# Tuning an antibody against an ANTAR domain protein, side chain by side chain

The starting design is an antibody Fv with no settled place on its target: the predicted complex is too uncertain to say which loops touch which surface. That target is an ANTAR domain-containing protein from Arthrobacter sp. Soil762, possibly just one domain of it. Every structure and outcome here is computed, with no laboratory assay behind it.

Target: MQERAIREAALVNEQLQLALNTRVLIEQAKGVIAHTAGVDMDAAFNLLWNHARANSQSLHMTAGRIVGRSLTL

Starting design: VH: EVQLLESGGGLVQPGGSLRLSCAVSGIDFGDSIINWVRQAPGKGLEWIGIILPAGDTDYATWAKGRFTISRDNSKNTVYLQMNSLRAEDTAVYYCARLIPGYGGLSGFDLWGQGTLVTVSS VL: DIQMTQSPSSVSASVGDRVTITCQSSPSISNIFLSWYQQKPGKAPKLLIYEASNLQSGVPSRFSGSGSGTDFTLTISSLQPEDFATYYCGGGYKNTNPLTFGGGTKVEIK

Co-folded model of the target and the binder:
């Protein structure tokens, strides 16, 4: 009983960390796009979103490629 | 922390119009994406449309021309303008938000409690 | 538009049973567009699974998602009394923003 509860809490914590890391990466990607494309942060997000959907790729993956400079929008 | 609150539901006659509001409160964690979803009594979920932070919208085919989504980012509020209402538009109307970093590209991880729209003579 | 065909439309099961709900898309979709929701009577839907297999924060580990392409599955490994609810899949498609929900599966406890 207690071991199951501990395992479930650890899983929840891991998923929260992944979500936080993704949020940071997305904000960094928006900053890169805003600079390189000359748009505000809202428009930068729209570009990120539309690219991710058009390429059937997660926001995390797309943002990472932008931050890592292997993708320019 | 973050809440969505729909308002503006009520009784309206066929052919009438109604504007719903979706107020977003709490920490703004970047650019919210708001979707409208409705559910007729005893029926399933039906997607209406989406609005992106810069105002781009898209709609279900059945909603185009009658329903319009807009946003006022200074008020953290999204609107659903419904025109030419019909009895089949009677439903609970939800707004649902994708917070970047949660829910992927199509997962809505935050929902309001809904507002009831009744279209009846 | 994507068609999302969900089955069964209802299931009656006992506490402790494994319950499997399926969702078929036409056309095929990427996993990143597929999500699962739980809705209890009088409540708003609650996200369970996103990107086909990722468990949403705060959702018990007895829920899991799997599948790809056209066939997706939600599994409840050991049904609990609080799992009495209606479940929906939701899916999108590249180059469009429209989302389509499946017709729903009502899970009833015997």

Antibody residues are labelled VH or VL and numbered sequentially along each chain. Each mutant is built on the best design so far and compared with it.

## 1. VL G92K

VL G92K, in CDR-L3, is predicted to bind worse than the starting design. It puts a long, positive side chain where there was none. The Fv has no reliable placement with either residue, so contacts cannot explain the drop. Glycine stays.

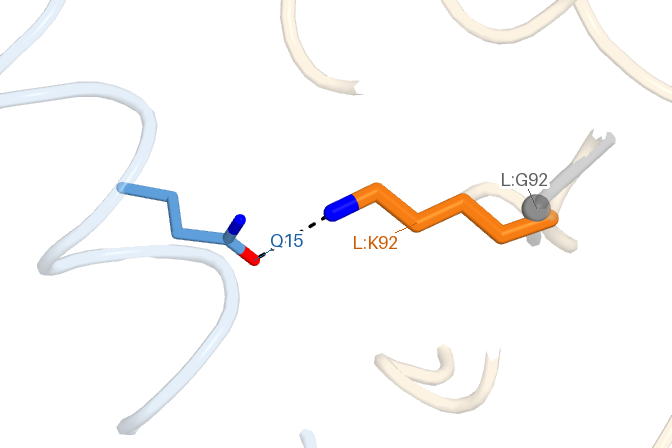
VL G92K near target Q15, with the old binder overlaid on the new pose: old side chain gray, new one orange, target blue. Each close-up shows one of several predicted models, with close polar atoms joined by dashes; some don't hold up in repeat predictions, and the text doesn't count them.

## 2. VH L105R

In CDR-H3, VH L105R is predicted to be harmful. A compact hydrophobic side chain becomes a flexible, charged one, and the complex remains too uncertain to show why that hurts. The replacement is dropped.

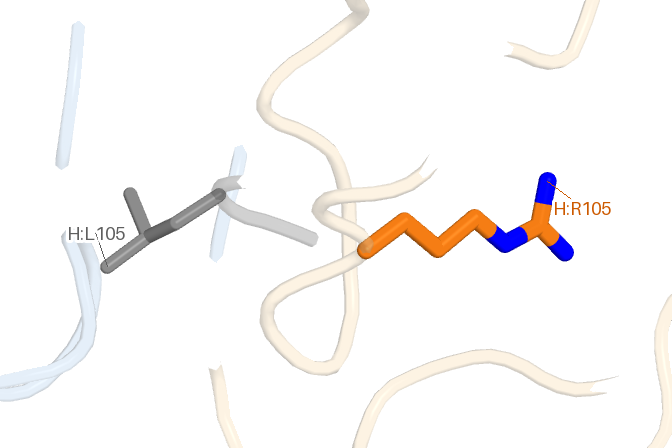
VH L105R, overlaid on the new pose, with no target residue close enough to draw.

## 3. VH G101R

VH G101R, also in CDR-H3, is expected to leave affinity about the same. The glycine had no dependable contacts, whereas the arginine rests against target A19, on a helix. That contact brings no clear gain, so the starting design stands.

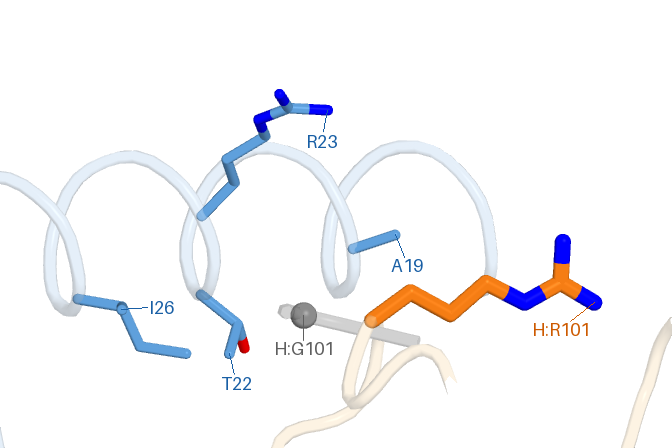
VH G101R with target A19, T22, R23 and I26.

## 4. VH P53T

The CDR-H2 replacement VH P53T is expected to reduce affinity. Proline restricts the backbone, so threonine may loosen the loop, but neither version has a trustworthy pose to support that guess. Proline is kept.

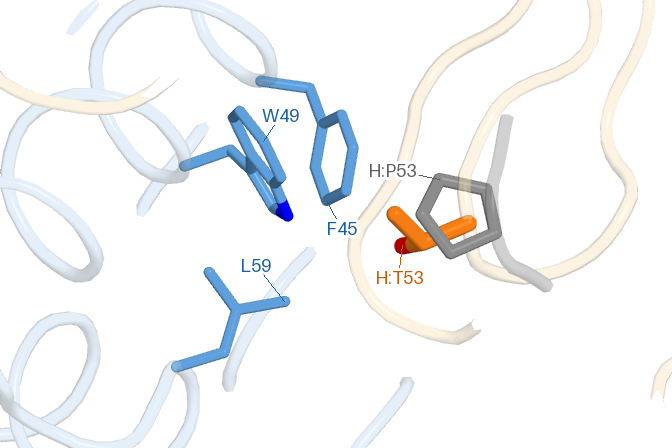
VH P53T, overlaid on the new pose, with target F45, W49 and L59.

## 5. VH F29Y

VH F29Y is predicted to be harmless, though no help either. It adds a hydroxyl to an aromatic ring in CDR-H1, and the Fv's position stays unresolved. The replacement is not carried forward.

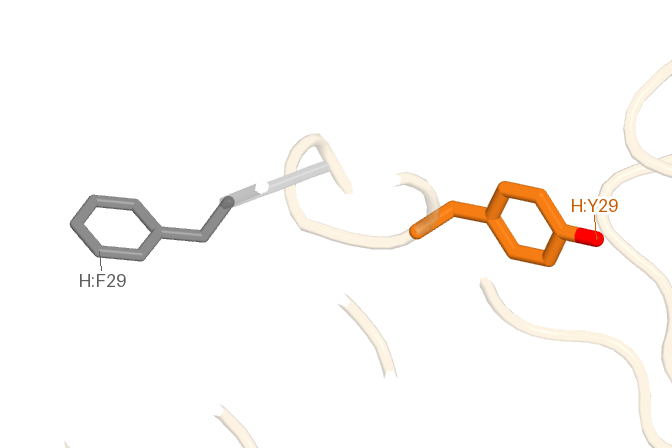
VH F29Y, overlaid on the new pose, with no target residue within drawing distance.

## 6. VH L105Y

With VH L105Y, the Fv is predicted to bind better. Where leucine had no defined partners, this CDR-H3 tyrosine lies against target W49, A52 and R53 and hydrogen bonds to the backbone of target Q57, in a loop. The ring probably suits the flat faces of tryptophan and arginine, while the polar tip fixes its position. This becomes the best design so far.

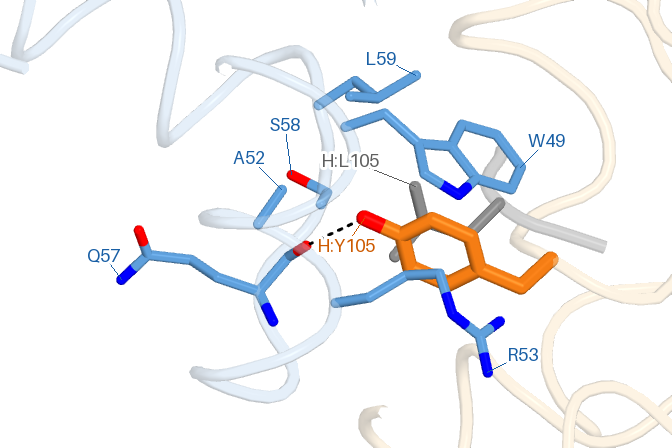
VH L105Y with target W49, A52, R53, Q57, S58 and L59.

## 7. VH Y102K

VH Y102K is predicted to bind far worse. This CDR-H3 tyrosine makes no consistent contact with the target, yet with lysine the whole placement becomes uncertain. The ring might support the loop's shape, but the contacts offer no explanation. Tyrosine stays.

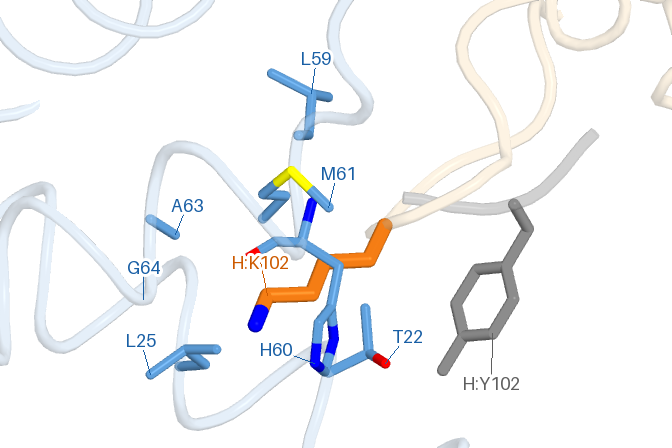
VH Y102K, overlaid on the earlier pose, with target residues including T22, L25, L59 and H60.

## 8. VL I32P

A large loss of affinity is expected from VL I32P, in CDR-L1. Isoleucine sits against target loop residues S56 and Q57, and the proline mutant has no well-defined pose. Proline likely removes that fit and may bend CDR-L1 as well, so isoleucine is retained.

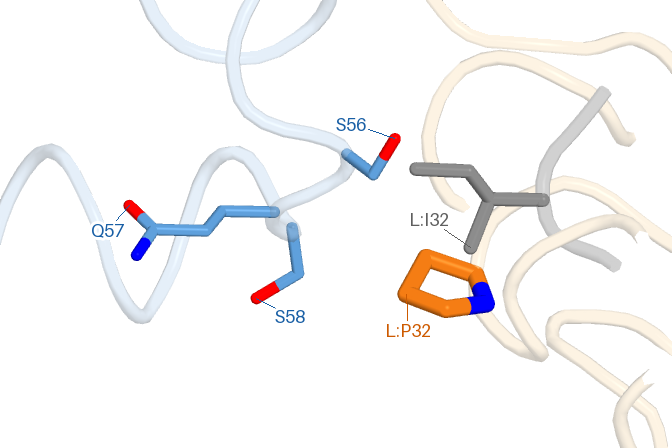
VL I32P with target S56, Q57 and S58.

## 9. VL K94F

VL K94F is predicted to be very harmful. The CDR-L3 lysine leans on target A54, and with phenylalanine the Fv no longer settles in place. Perhaps this spot accommodates a flexible chain with a charged end more easily than a rigid ring. The mutant is set aside.

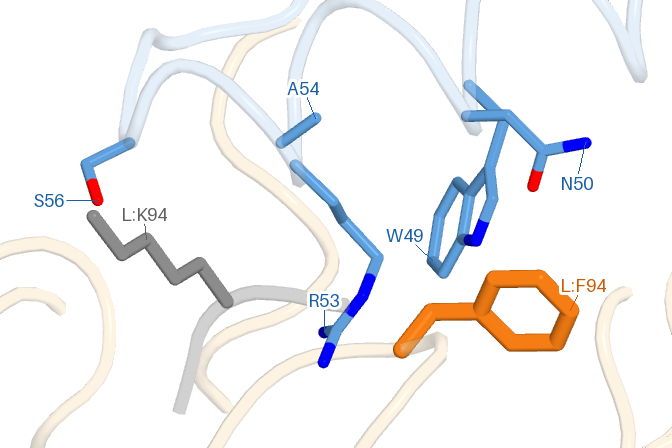
VL K94F, overlaid on the earlier pose, with target W49, N50, R53, A54 and S56.

## 10. VL P98Q

VL P98Q, in CDR-L3, is expected to enhance affinity. Both proline and glutamine only graze target R53, and the new contacts appear elsewhere: VL N97 hydrogen bonds to target W49, and VH D28 forms a salt bridge with target R23. Removing proline's constraint may let the loop, and the Fv with it, seat better. VL Q98 joins VH Y105 in the best design so far.

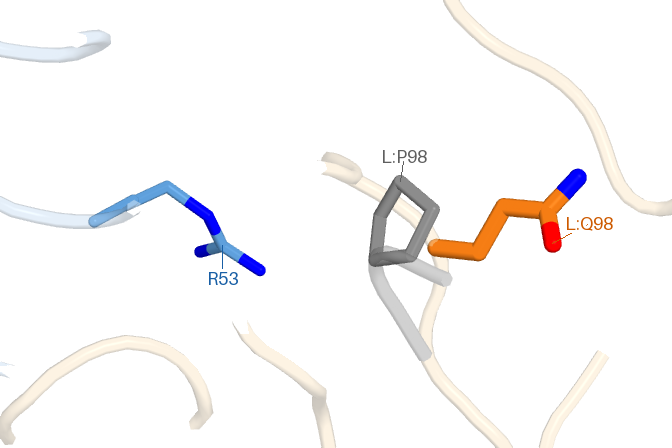
VL P98Q beside target R53.

## 11. VH Y105L

The reversion VH Y105L is predicted to bind much worse. Leucine still meets target W49, A52 and R53, adds L59, and hydrogen bonds to R53 through its own backbone. VH P53 also reaches target D42.

However, the bond to the target Q57 backbone disappears, as does one between VH D56 and target N46. Covering the patch seems insufficient without tyrosine's ring and polar tip, and VH Y105 stays.

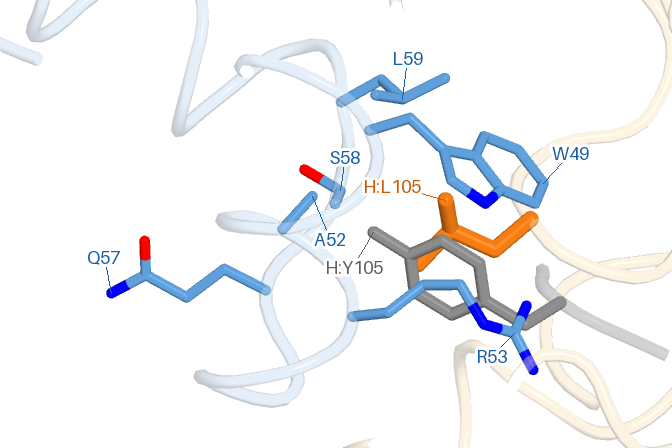
VH Y105L with target W49, A52, R53, Q57, S58 and L59.

## 12. VL N97E

VL N97E is expected to reduce affinity. Like asparagine, this CDR-L3 glutamate hydrogen bonds to target W49. It also presses against W49 and R53 and forms a salt bridge with R53, while VH Y105 gains a bond to the R53 backbone.

The richer contacts do not explain the result, though the cost of partly burying a charge might. Asparagine is kept.

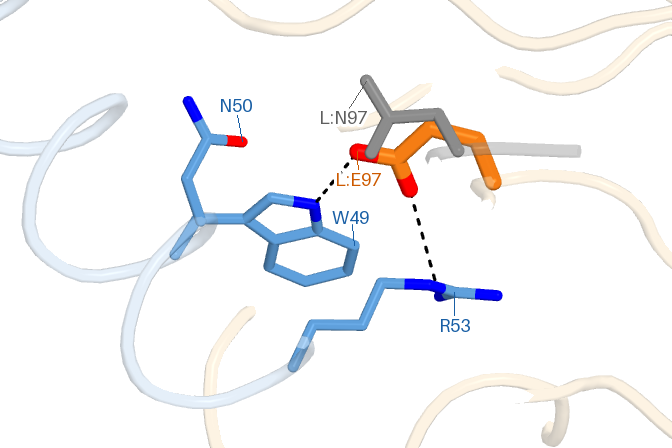
VL N97E with target W49, N50 and R53.

## 13. VL T96W

Next door in CDR-L3, VL T96W is predicted to be strongly harmful. Both residues hydrogen bond to target R53 through their backbone, and VL Q98 now does too. The large ring finds no partner of its own and may disturb the loop, although the contacts show no loss. Threonine remains.

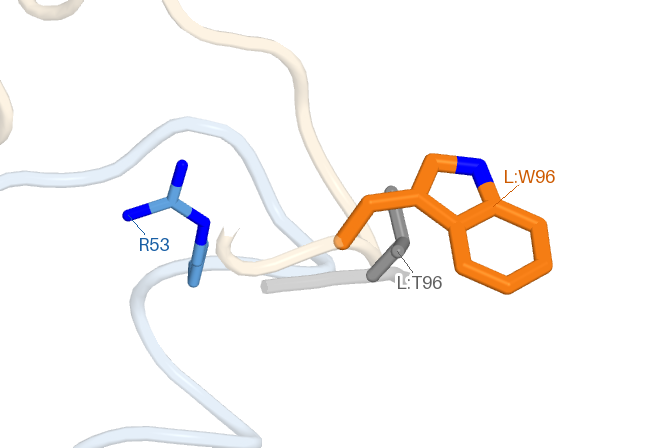
VL T96W beside target R53.

## 14. VH L98S+Y105R

The CDR-H3 double mutant VH L98S+Y105R is predicted to bind far worse, and its placement is unreliable. Both original residues touch target W49, and the tyrosine also contacts A52, R53 and the Q57 backbone. A small polar residue and a positive one plausibly make poor partners for a tryptophan next to an arginine. Their separate effects are unknown, and neither is kept.

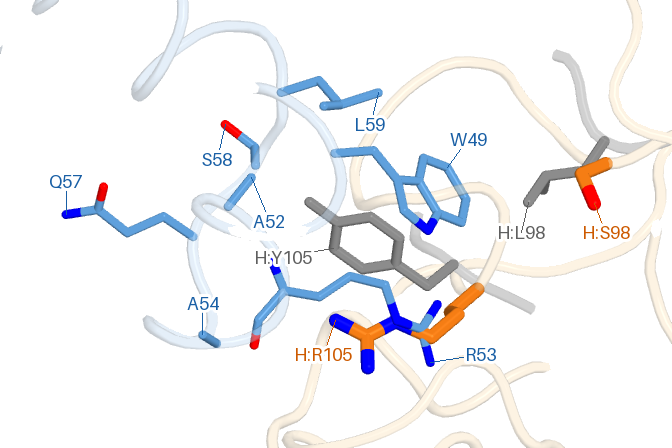
VH L98S+Y105R, overlaid on the earlier pose, with target residues including W49, A52, R53 and Q57.

## 15. VL N95D

Little change in affinity is expected from VL N95D. The CDR-L3 asparagine touches target A54, while aspartate holds no lasting contact, and VL Q98 picks up a backbone hydrogen bond to target R53. The changes may offset each other, or both may be minor. The best design so far keeps asparagine.

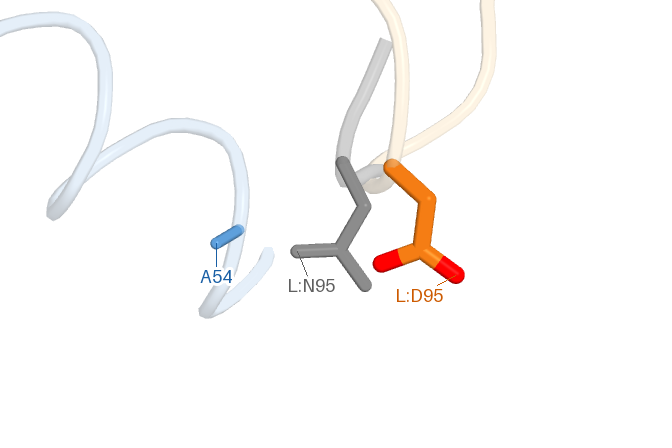
VL N95D beside target A54.

## 16. VH Y105W

VH Y105W is expected to reduce affinity sharply. Tryptophan covers target W49, A52 and R53 and extends to L59, but lacks tyrosine's hydrogen bond to the target Q57 backbone. Leucine showed a similar pattern, which suggests that this bond and an exact fit matter more than hydrophobic area. Tyrosine stays.

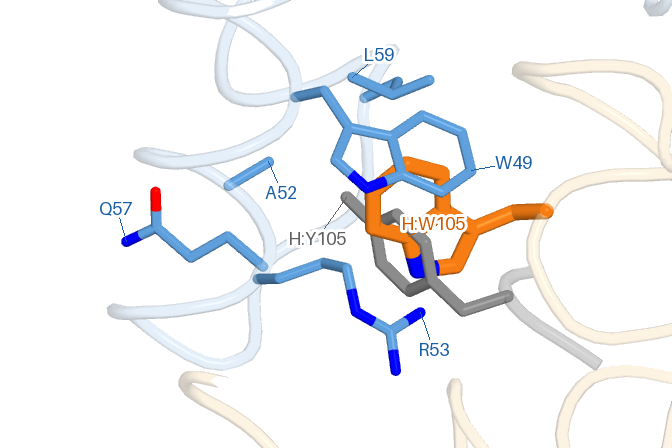
VH Y105W, overlaid on the new pose, with target W49, A52, R53, Q57 and L59.

## 17. VH A54S+G101W

Together, VH A54S+G101W are predicted to be helpful. In CDR-H2, serine keeps alanine's contact with target D42 and adds a hydrogen bond to target N46. In CDR-H3, glycine only brushed target T22, I26 and L59, whereas tryptophan lies across A19, T22 and R23. VH Y105 also reaches target L59, while VH D31 loses a salt bridge with target K30.

Either the new hydroxyl or the broad ring could contribute, and this mutant cannot separate them. Both enter the best design so far.

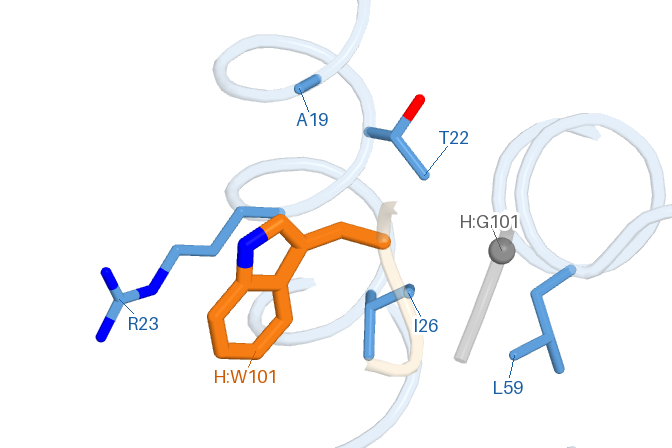
VH G101W with target A19, T22, R23, I26 and L59.

## 18. VH W101K

VH W101K is predicted to bind much worse. Lysine retains only target A19, giving up T22 and R23. The return of the salt bridge between VH D31 and target K30, and a new contact between VH Y105 and target S58, do not compensate.

Arginine here also reached only A19, so a broad ring seems to suit this helix better than a slim positive chain near target R23. Tryptophan is retained.

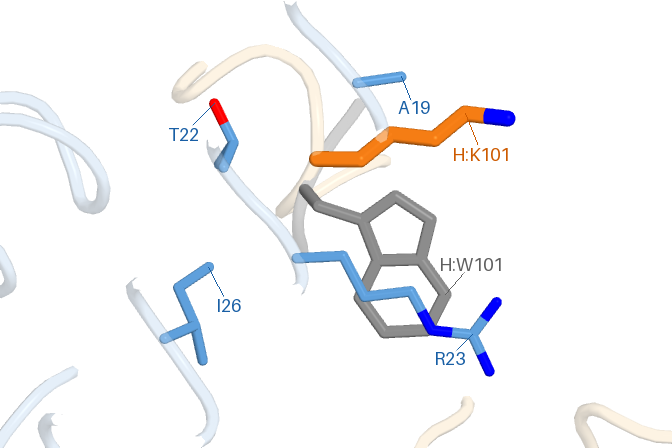
VH W101K with target A19, T22, R23 and I26.

## The resulting design

The best design overall carries VH A54S+G101W+L105Y and VL P98Q. It is predicted to bind far better than the start, and its modelled interface is well defined.

Final design: VH: EVQLLESGGGLVQPGGSLRLSCAVSGIDFGDSIINWVRQAPGKGLEWIGIILPSGDTDYATWAKGRFTISRDNSKNTVYLQMNSLRAEDTAVYYCARLIPWYGGYSGFDLWGQGTLVTVSS VL: DIQMTQSPSSVSASVGDRVTITCQSSPSISNIFLSWYQQKPGKAPKLLIYEASNLQSGVPSRFSGSGSGTDFTLTISSLQPEDFATYYCGGGYKNTNQLTFGGGTKVEIK

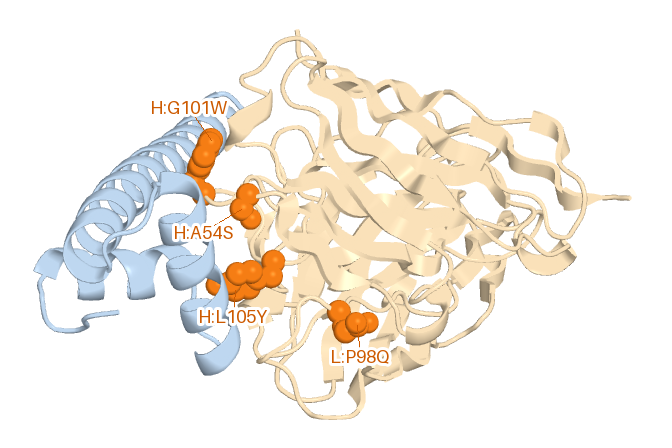
The final complex, target pale blue and binder pale orange, with side chains that differ from the start as orange spheres.

## What this target wants

The predictions favor an interface centered on target F45, W49 and R53. Hydrophobic VH I33, L52, P53, L98 and P100 cover the two aromatic residues, while VL F33 meets target R53 and S56. At VH 105, tyrosine is the best of the residues tried, apparently because it combines ring contact with a hydrogen bond to the target Q57 backbone.

Around that core, they favor a broad aromatic at VH 101 against target A19, T22 and R23, and isoleucine at VL 32 against the target's S56–Q57 loop. Short polar side chains supply hydrogen bonds: VH S54 and D56 to target N46, and VL N97 to target W49. In CDR-L3, lysine is preferred at VL 94 beside target A54, threonine at VL 96, and glutamine over proline at VL 98.

The predictions argue against big rings at VL 94 or 96, proline at VL 32, glutamate at VL 97, and trading the aromatics at VH 101, 102 or 105 for positive side chains. Extra contacts alone are a poor guide on this surface, since even a new salt bridge to target R53 comes with weaker predicted binding.